# Reading a Mixed Surface: What an FHA Domain Asks of a Helical Binder

How does a small helical protein hold a surface that is greasy in one place and charged a few steps away? The target is an FHA domain-containing protein from Teratosphaeriaceae. At this site its strands offer Leu97, Leu99, Leu105 and Ala107, and its loops add Phe139, Leu141 and Tyr144. Among these sit Arg53, Arg74 and Asp143, whose charges want a partner. A binder must match both kinds of chemistry at once.

Every structure and every binding effect described here is computed, not measured.

The target's sequence: MEDLPWPSQPVPEPVKKLILRFYTSIDSHGPHASYKLASKVFTTDGELIINKRSWSGSESICQWRAGGDTVIMRSHTIEEIFVCGDGGSNIFMSGTLRLGSEVGLIAESPFSAKCLVDDTSSPTPRVRKWQIWMSLANFTLQDYTPFFDLGILRPPVSKMSDGVLDTIGGR

The starting minibinder, which is the first reference: MSDDEMVERIVEIVILAVGASNGFNVDEDQKEQLRELGREVVEKSENASIKDAVKKVWKEALKLMEEIVEEEFAEEENQ

Modelled complex:
């Protein structure tokens, strides 16, 4: 199994794979990742909750994830997992979310999550409900280096459409 | 160092944080509000180090976005 910090309590392998698929899908880009999250991780009428907002059903969750596809880097690091309920049907997690911009700035925030899993004895369990708590006020900037290096402040290569060769910036 | 480039970099990553924490898409008018706020904070911080100016713009930008998000969600609930 991947490096998620599962407790010693037995949890069915399909449930462990389901949790990993949630994070790999939400951290990945493109419409395939949005489809996997909405349709392969959640039940058909499953619910994603972030603080005060919720998205219910595959279409709503897919549209939510597609709207977040502009992130250059999104990375969840899971630090603790607590399990209860039959077959690990109730899972609590805490960790750190990191978001990266095009120029290398990193913002990070702690998060916690509660997951309710249906059909934990099945080879294909699904998430009924995934609730995330993450306050905007807790985000902090990491690594201020890009603000001090004016070379990093230069426009992306795609803005060199002035016809000038990029040999000047080829370092 | 360009103050406008500093503000733009902060606004870009604030928008990402708002999307991640609230599922909220910042529109162009709100982006301009963030830019105007960032410019004002930088002007008032011209004797501060770059790190301190960035921290202040960051904190004020997050505060503004928390207020905007709260107002938008309150309007949705009351409709």
């Amino acid at each position: 199994m991947e490096d998620l910090p599962w407790p010693s309590q037995p949890v069915p392998e399909p449930v462990k794979k389901l949790i990993l698929r949630f994070y790999t899908s939400i951290d990945s880009h493109g419409p395939h990742a949005s489809y996997k999250l909405a349709s392969k991780v959640f039940t058909t009428d499953g619910e994603l909750i972030i603080n005060k907002r919720s998205w219910s059903g595959s279409e709503s969750i897919c549209q939510w994830r597609a709207g977040g596809d502009t992130v250059i880097m999104r990375s969840h690091t899971i630090e603790e997992i607590f399990v209860c309920g039959d077959g690990g049907s109730n899972i609590f997690m805490s960790g750190t979310l990191r978001l990266g911009s095009e120029v290398g700035l990193i913002a990070e925030s702690p998060f916690s999550a509660k997951c309710l899993v249906d059909d934990t004895s099945s080879p294909t369990p699904r998430v009924r409900k995934w609730q995330i708590w993450m306050s905007l006020a807790n985000f902090t900037l990491q690594d201020y280096t890009p603000f001090f290096d004016l070379g990093i402040l230069r426009p992306p290569v795609s803005k060199m459409s002035d016809g000038v060769l990029d040999t000047i910036g080829g370092r | 160092m360009s103050d406008d480039e500093m503000v733009e970099r902060i606004v870009e990553i604030v928008i990402l944080a708002v999307g991640a924490s609230n599922g909220f898409n910042v529109d162009e008018d709100q982006k301009e509000q963030l830019r105007e706020l960032g410019r004002e904070v930088v002007e008032k911080s011209e004797n501060a180090s770059i790190k301190d100016a960035v921290k202040k713009v960051w904190k004020e930008a997050l505060k503004l976005m928390e207020e905007i998000v709260e107002e938008e969600f309150a309007e949705e609930e009351n409709q």

Two binder helices do the touching, helix 1 and helix 3. Each trial changes the current reference, and a variant becomes the new reference only if it is predicted to bind better.

## Helix 1 across the strands

**Trial 1**

Q: Is the variant with A17I and G19R predicted to be a stronger binder than the reference? Binder Ala17 packs on the target's Phe139, while binder Gly19 has no steady contact.

A: No, the two are predicted to be equivalent, so the reference stays. Ile17 reaches the target's Leu99 as well as Phe139, and Arg19 only grazes Gly68 and Asp69. The binder also shifts, and its Arg9 leaves the target's Val103. Perhaps the added greasy contact and the lost one offset each other.

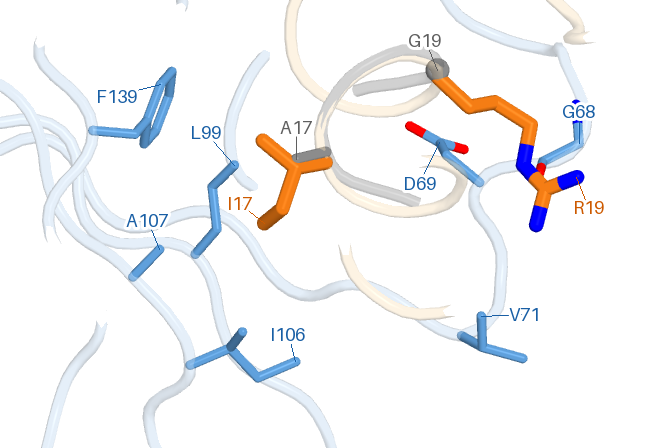
A17I and G19R near the target's Leu99, Phe139, Gly68 and Asp69, with the old side chains gray, the new ones orange and the target's residues blue. Only one of the repeated predictions is pictured each time, with dashes for its possible hydrogen bonds; the text follows the consensus of the predictions, so the two can differ.

**Trial 2**

Q: Tell me whether M6L, R9L and L16Q together leave the binder better or worse at binding the target than the reference. Binder Met6 touches nothing steadily, Arg9 packs on the target's Val103, and Leu16 packs on its Val71.

A: Better, by prediction, and all three mutations carry forward. Leu9 now packs on the target's Ser101 and Leu105. Gln16 lies against Thr70, Ile72 and Leu99 and hydrogen-bonds to Arg74. Leu6 still has no steady contact. A polar side chain plausibly suits Arg74 better than a greasy one, though the trial cannot divide the credit.

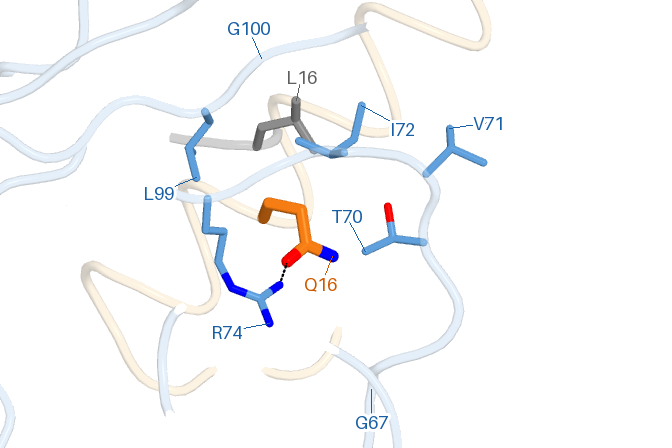
L16Q beside the target's Thr70, Ile72, Arg74 and Leu99.

**Trial 3**

Q: Hey, M1I with N22W: good idea or bad idea for binding? Binder Met1 packs on the target's Val103, and Asn22 lightly brushes Ile50, Arg53, Trp55 and Leu136.

A: Bad idea; predicted binding drops, and the reference stays. Ile1 keeps Val103. Trp22 packs on the target's Leu136, but binder Glu66 loses its own packing there. The bulky tryptophan may crowd Glu66 out, though the two mutations were not separated.

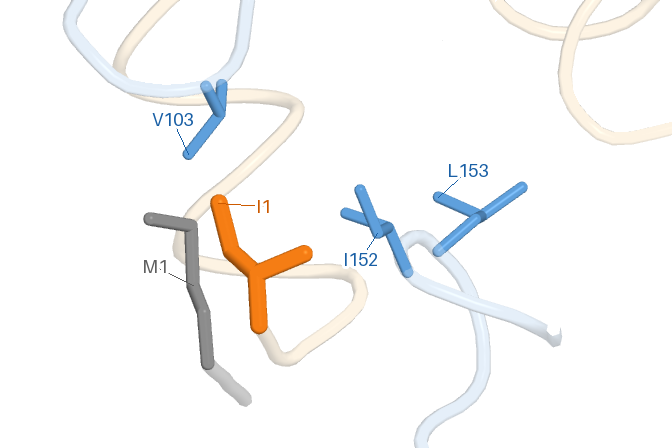
M1I near the target's Val103, Ile152 and Leu153.

## Positions 17 and 9, and the first turn of helix 1

**Trial 4**

Q: What happens to binding if we go with A17I and F73Y? Binder Ala17 packs on the target's Phe139, and binder Phe73, on helix 3, packs on its Arg53.

A: It is predicted to get weaker, so neither mutation is kept. Ile17 gains the target's Leu99 and Ala107, and Tyr73 still packs on Arg53. Yet the binder shifts: Met1 leaves Val103, while Glu12 and Ile13 leave Ile72. The larger isoleucine may cost more in placement than it earns in contact.

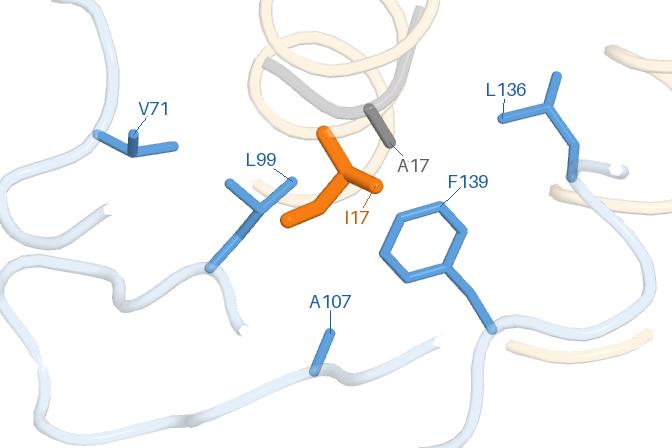
A17I beside the target's Leu99, Ala107, Leu136 and Phe139.

**Trial 5**

Q: I'm tempted to drop L9M with G23S from the panel. Would that mean missing a better binder? Binder Leu9 packs on the target's Ser101 and Leu105, and Gly23 skims Ile50, Arg53, Trp55 and Trp64.

A: No, drop it; binding is predicted to decline, and the reference holds. Ser23 packs on the target's Trp55 and hydrogen-bonds to Trp64, but Met9 only grazes Val103 and Leu105. With the shift, Gln16 loses its hydrogen bond to Arg74. The new polar contact apparently does not repay these losses.

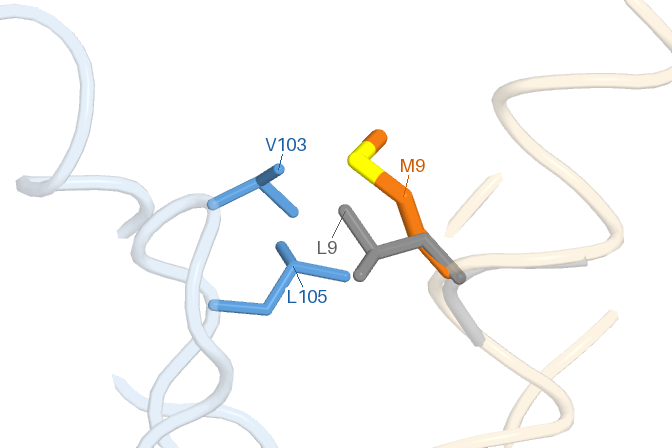
L9M near the target's Val103 and Leu105.

**Trial 6**

Q: Is the variant with L6M and A17I predicted to bind more strongly than the reference? Binder Leu6 has no steady contact, and Ala17 packs on the target's Phe139.

A: No, weaker by prediction, and the reference is unchanged. Met6 finds the target's Phe147, Ile17 again adds Leu99 and Ala107, and binder Asp3 forms a salt bridge with Arg154. But the binder moves, and Glu12 and Ile13 give up Ile72. As before, a larger residue at 17 may disturb the fit, though Met6 could contribute.

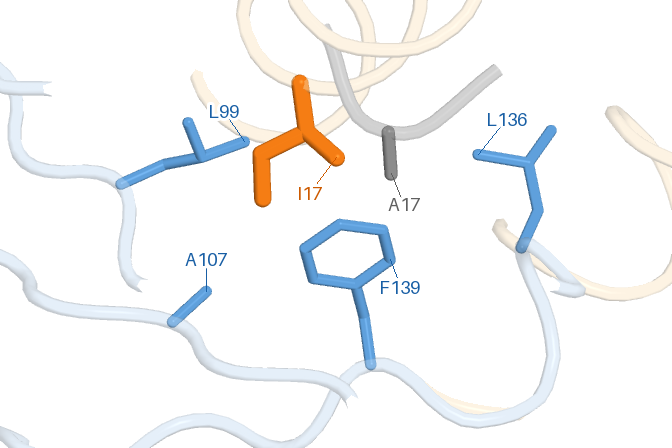
A17I beside the target's Leu99, Ala107, Leu136 and Phe139.

## Both helices, from Leu136 to the outer edges

**Trial 7**

Q: Tell me whether L6T and L62P leave the binder better or worse at binding the target. Binder Leu6 touches nothing steadily, while Leu62, on helix 3, packs on the target's Leu136.

A: Much worse, by prediction; the reference stays. Pro62 loses Leu136, and Thr6 gains no steady contact. Elsewhere binder Ile13 leaves Leu105, and the salt bridge from Glu76 to the target's Arg53 disappears. Proline fits poorly inside a helix, so a disturbed helix 3 is the likely cause.

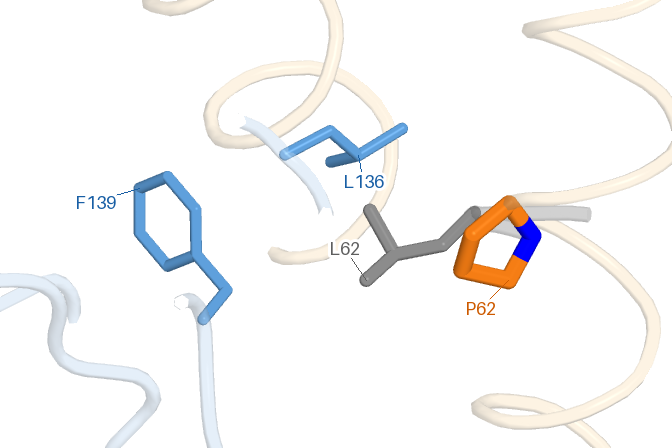
L62P near the target's Leu136 and Phe139.

**Trial 8**

Q: Hey, L6F plus G19E: good or bad for binding? Binder Leu6 has no steady contact, and Gly19 barely meets the target's Ile50 and Trp64.

A: Bad idea; predicted binding falls, and neither mutation is carried forward. Phe6 still finds no steady partner, and Glu19 has the same faint contacts as glycine. The binder shifts, but the contacts do not explain the loss.

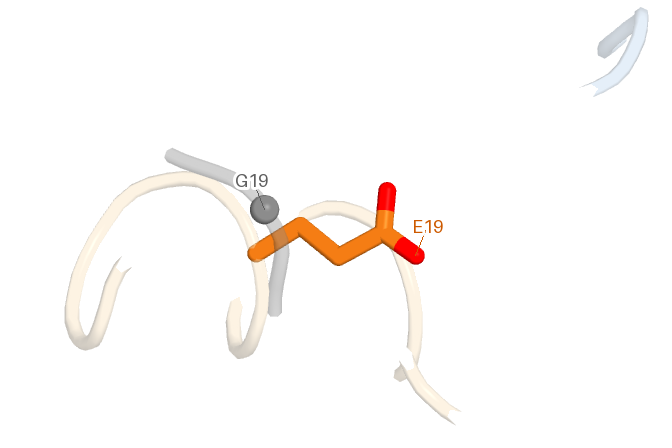
G19E on the binder, with no target residue close enough to be drawn.

**Trial 9**

Q: What happens to binding with L6M and I50R? In the reference, neither binder Leu6 nor Ile50, on helix 3, has a steady contact with the target.

A: Nothing much; it is predicted to be roughly unchanged, and the reference stays. Met6 and Arg50 also lack steady contacts. Side chains that lean on nothing probably have little to lose.

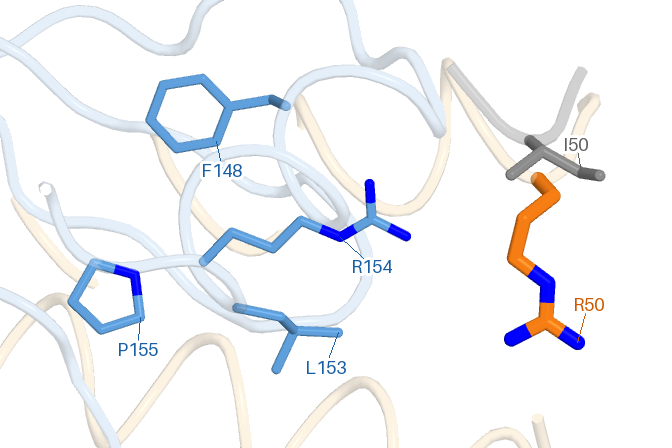
I50R near the target's Phe148, Leu153, Arg154 and Pro155.

**Trial 10**

Q: Would leaving L9M, Q16N and D52E out of the panel mean missing a better binder? Binder Leu9 packs on the target's Ser101 and Leu105. Gln16 packs on Thr70, Ile72 and Leu99 and hydrogen-bonds to Arg74. Asp52 touches nothing steadily.

A: No, leave it out; binding is predicted to decline, and the reference holds. Asn16 keeps all of glutamine's contacts, Met9 adds Val103, and Glu52 stays idle. Binder Ile13 does lose Ile72, but the contacts give no clear reason for the drop.

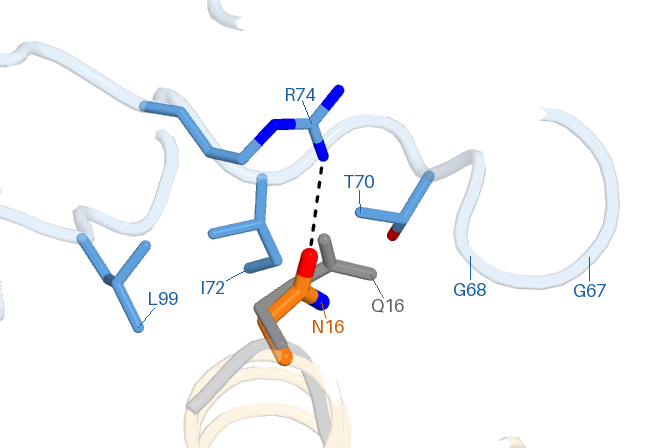
Q16N beside the target's Thr70, Ile72, Arg74 and Leu99.

**Trial 11**

Q: Is the variant with A20K and E66A a stronger predicted binder than the reference? Binder Ala20 lightly meets the target's Ile50, Leu97 and Met134, and Glu66 packs on its Leu136.

A: No, it is predicted to be far weaker, and the reference stays. Lys20 hydrogen-bonds to the backbone of the target's Trp64, while Ala66 hardly reaches Leu136. The binder shifts, and Met1 and Glu12 lose their packing on Val103 and Ile72. A long, charged lysine may sit badly where a small alanine faced greasy residues, but E66A may share the blame.

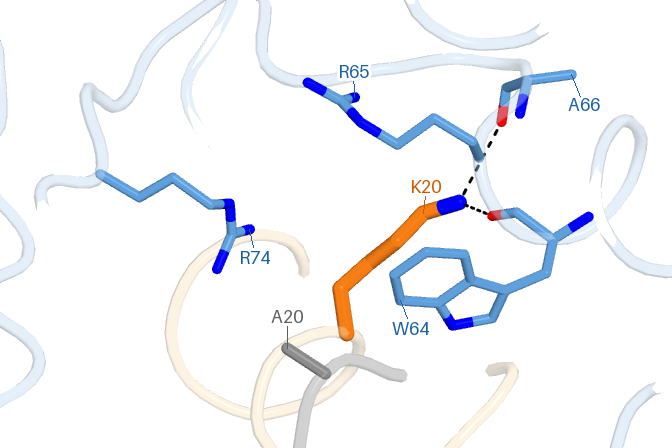
A20K near the target's Trp64, Arg65, Ala66 and Arg74.

## Helix 3 beside Asp143

**Trial 12**

Q: Tell me whether K55Q and L62V leave the binder better or worse at binding the target. Binder Lys55 only brushes the target's Leu141 and Asp143, and Leu62 packs on its Leu136.

A: Better, by prediction, and both mutations join the reference. Gln55 hydrogen-bonds to the backbone of the target's Leu141 and to Asp143, while Val62 keeps Leu136. Binder Ile50 and Val54 now pack on Tyr144, and Leu6 on Leu105. Glutamine's polar end probably helps here, though L62V came with it.

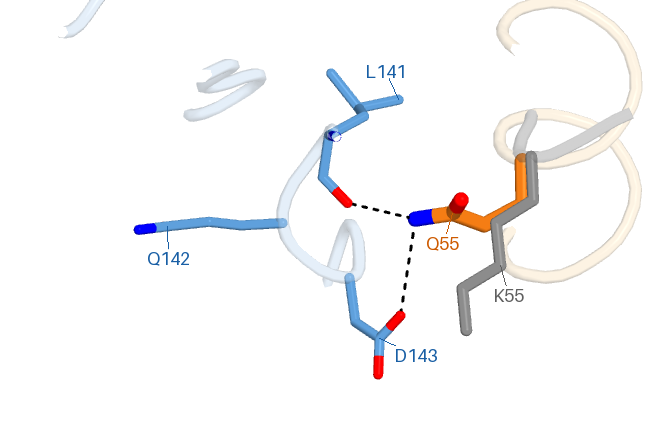
K55Q beside the target's Leu141, Gln142 and Asp143.

**Trial 13**

Q: Hey, N22E and I50M: good idea or bad idea? Binder Asn22 lightly touches the target's Ile50, Arg53, Trp55 and Leu136, and binder Ile50 now packs on its Tyr144.

A: Neither, really; predicted binding holds steady, and the reference stays. Glu22 hydrogen-bonds to the target's Asn51, but Met50 loses Tyr144. One polar gain may balance one greasy loss.

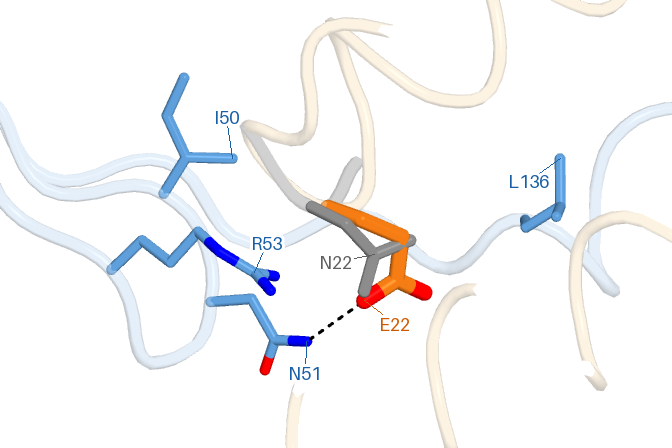
N22E near the target's Ile50, Asn51, Arg53 and Leu136.

## Helix 1 by Arg74, and the end of helix 3

**Trial 14**

Q: What happens to binding with L9F, Q16R and A20L? Binder Leu9 packs on the target's Ser101 and Leu105, Gln16 hydrogen-bonds to Arg74, and Ala20 lightly meets Ile50, Leu97 and Met134.

A: It is predicted to get much weaker, so the reference stays. Phe9 keeps Ser101 but not Leu105. Leu20 packs on Trp64, Arg74, Leu97 and Leu99. Arg16 hydrogen-bonds to the backbone of Gly68 but sits close to Arg74, where like charges repel. That is a plausible cause, not an isolated one.

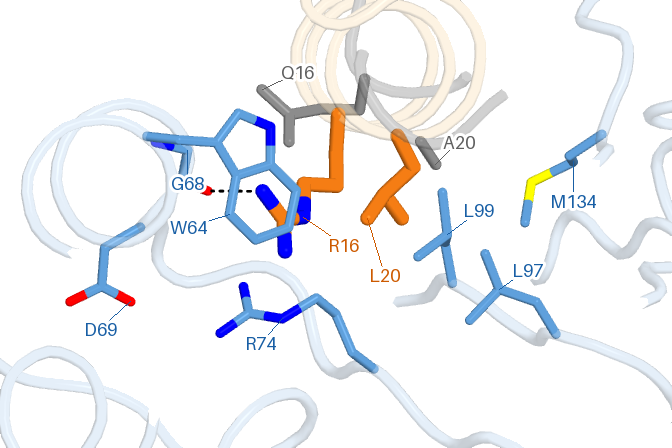
Q16R and A20L beside the target's Trp64, Gly68, Arg74, Leu97 and Leu99.

**Trial 15**

Q: Would dropping F24V with F73Y mean missing a better binder? Binder Phe24 has no steady contact, and Phe73 packs on the target's Arg53.

A: No, drop it; binding is predicted to decline, and the reference is kept. Val24 and Tyr73 each only skim Arg53. Elsewhere Leu6 leaves Leu105, and Ile50 trades Tyr144 for Phe148. Looser packing may be the reason, though neither mutation was tested alone.

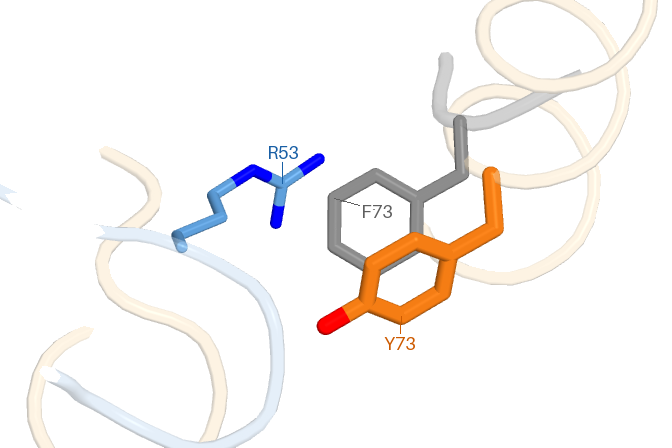
F73Y near the target's Arg53.

The overall best is the variant from trial 12, predicted to bind better than the start: MSDDELVELIVEIVIQAVGASNGFNVDEDQKEQLRELGREVVEKSENASIKDAVQKVWKEAVKLMEEIVEEEFAEEENQ

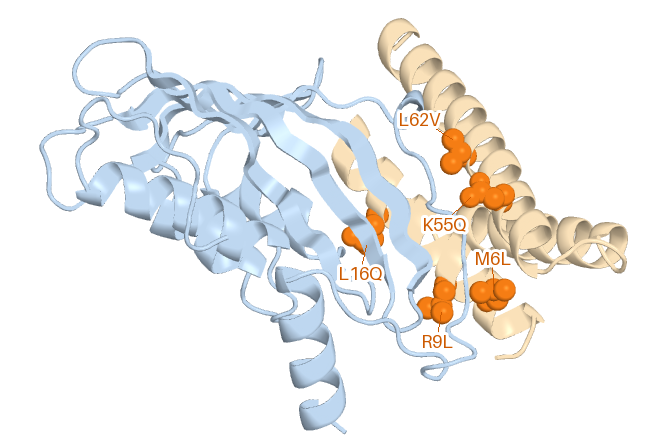
The whole final complex, with the target pale blue, the binder pale orange and the side chains that differ from the start shown as orange spheres.

## What this target wants from a binder

The predictions favor a greasy helix 1 with one well-placed polar residue. Leucine at binder position 9 suits the target's Ser101 and Leu105; methionine and phenylalanine there appear only in weaker combinations. Glutamine at 16 answers Arg74. Avoid arginine there, and treat asparagine as unresolved, since it kept the contacts within a weaker combination.

Keep positions 17 and 20 small. Isoleucine at 17 never helps, and both lysine and leucine at 20 belong to much weaker variants, always with companions.

On helix 3, glutamine at 55 suits Leu141's backbone and Asp143. Position 62 wants a greasy residue against Leu136, either leucine or valine, but not proline. Phenylalanine at 73 looks safer than tyrosine near Arg53, and position 50 tolerates change. Trp58, never varied, packs on Ala107, Phe139, Thr140 and Leu141, so keeping it is prudent.

Above all, a new contact is not automatically a gain: several variants added one, shifted, and were still predicted to bind less well.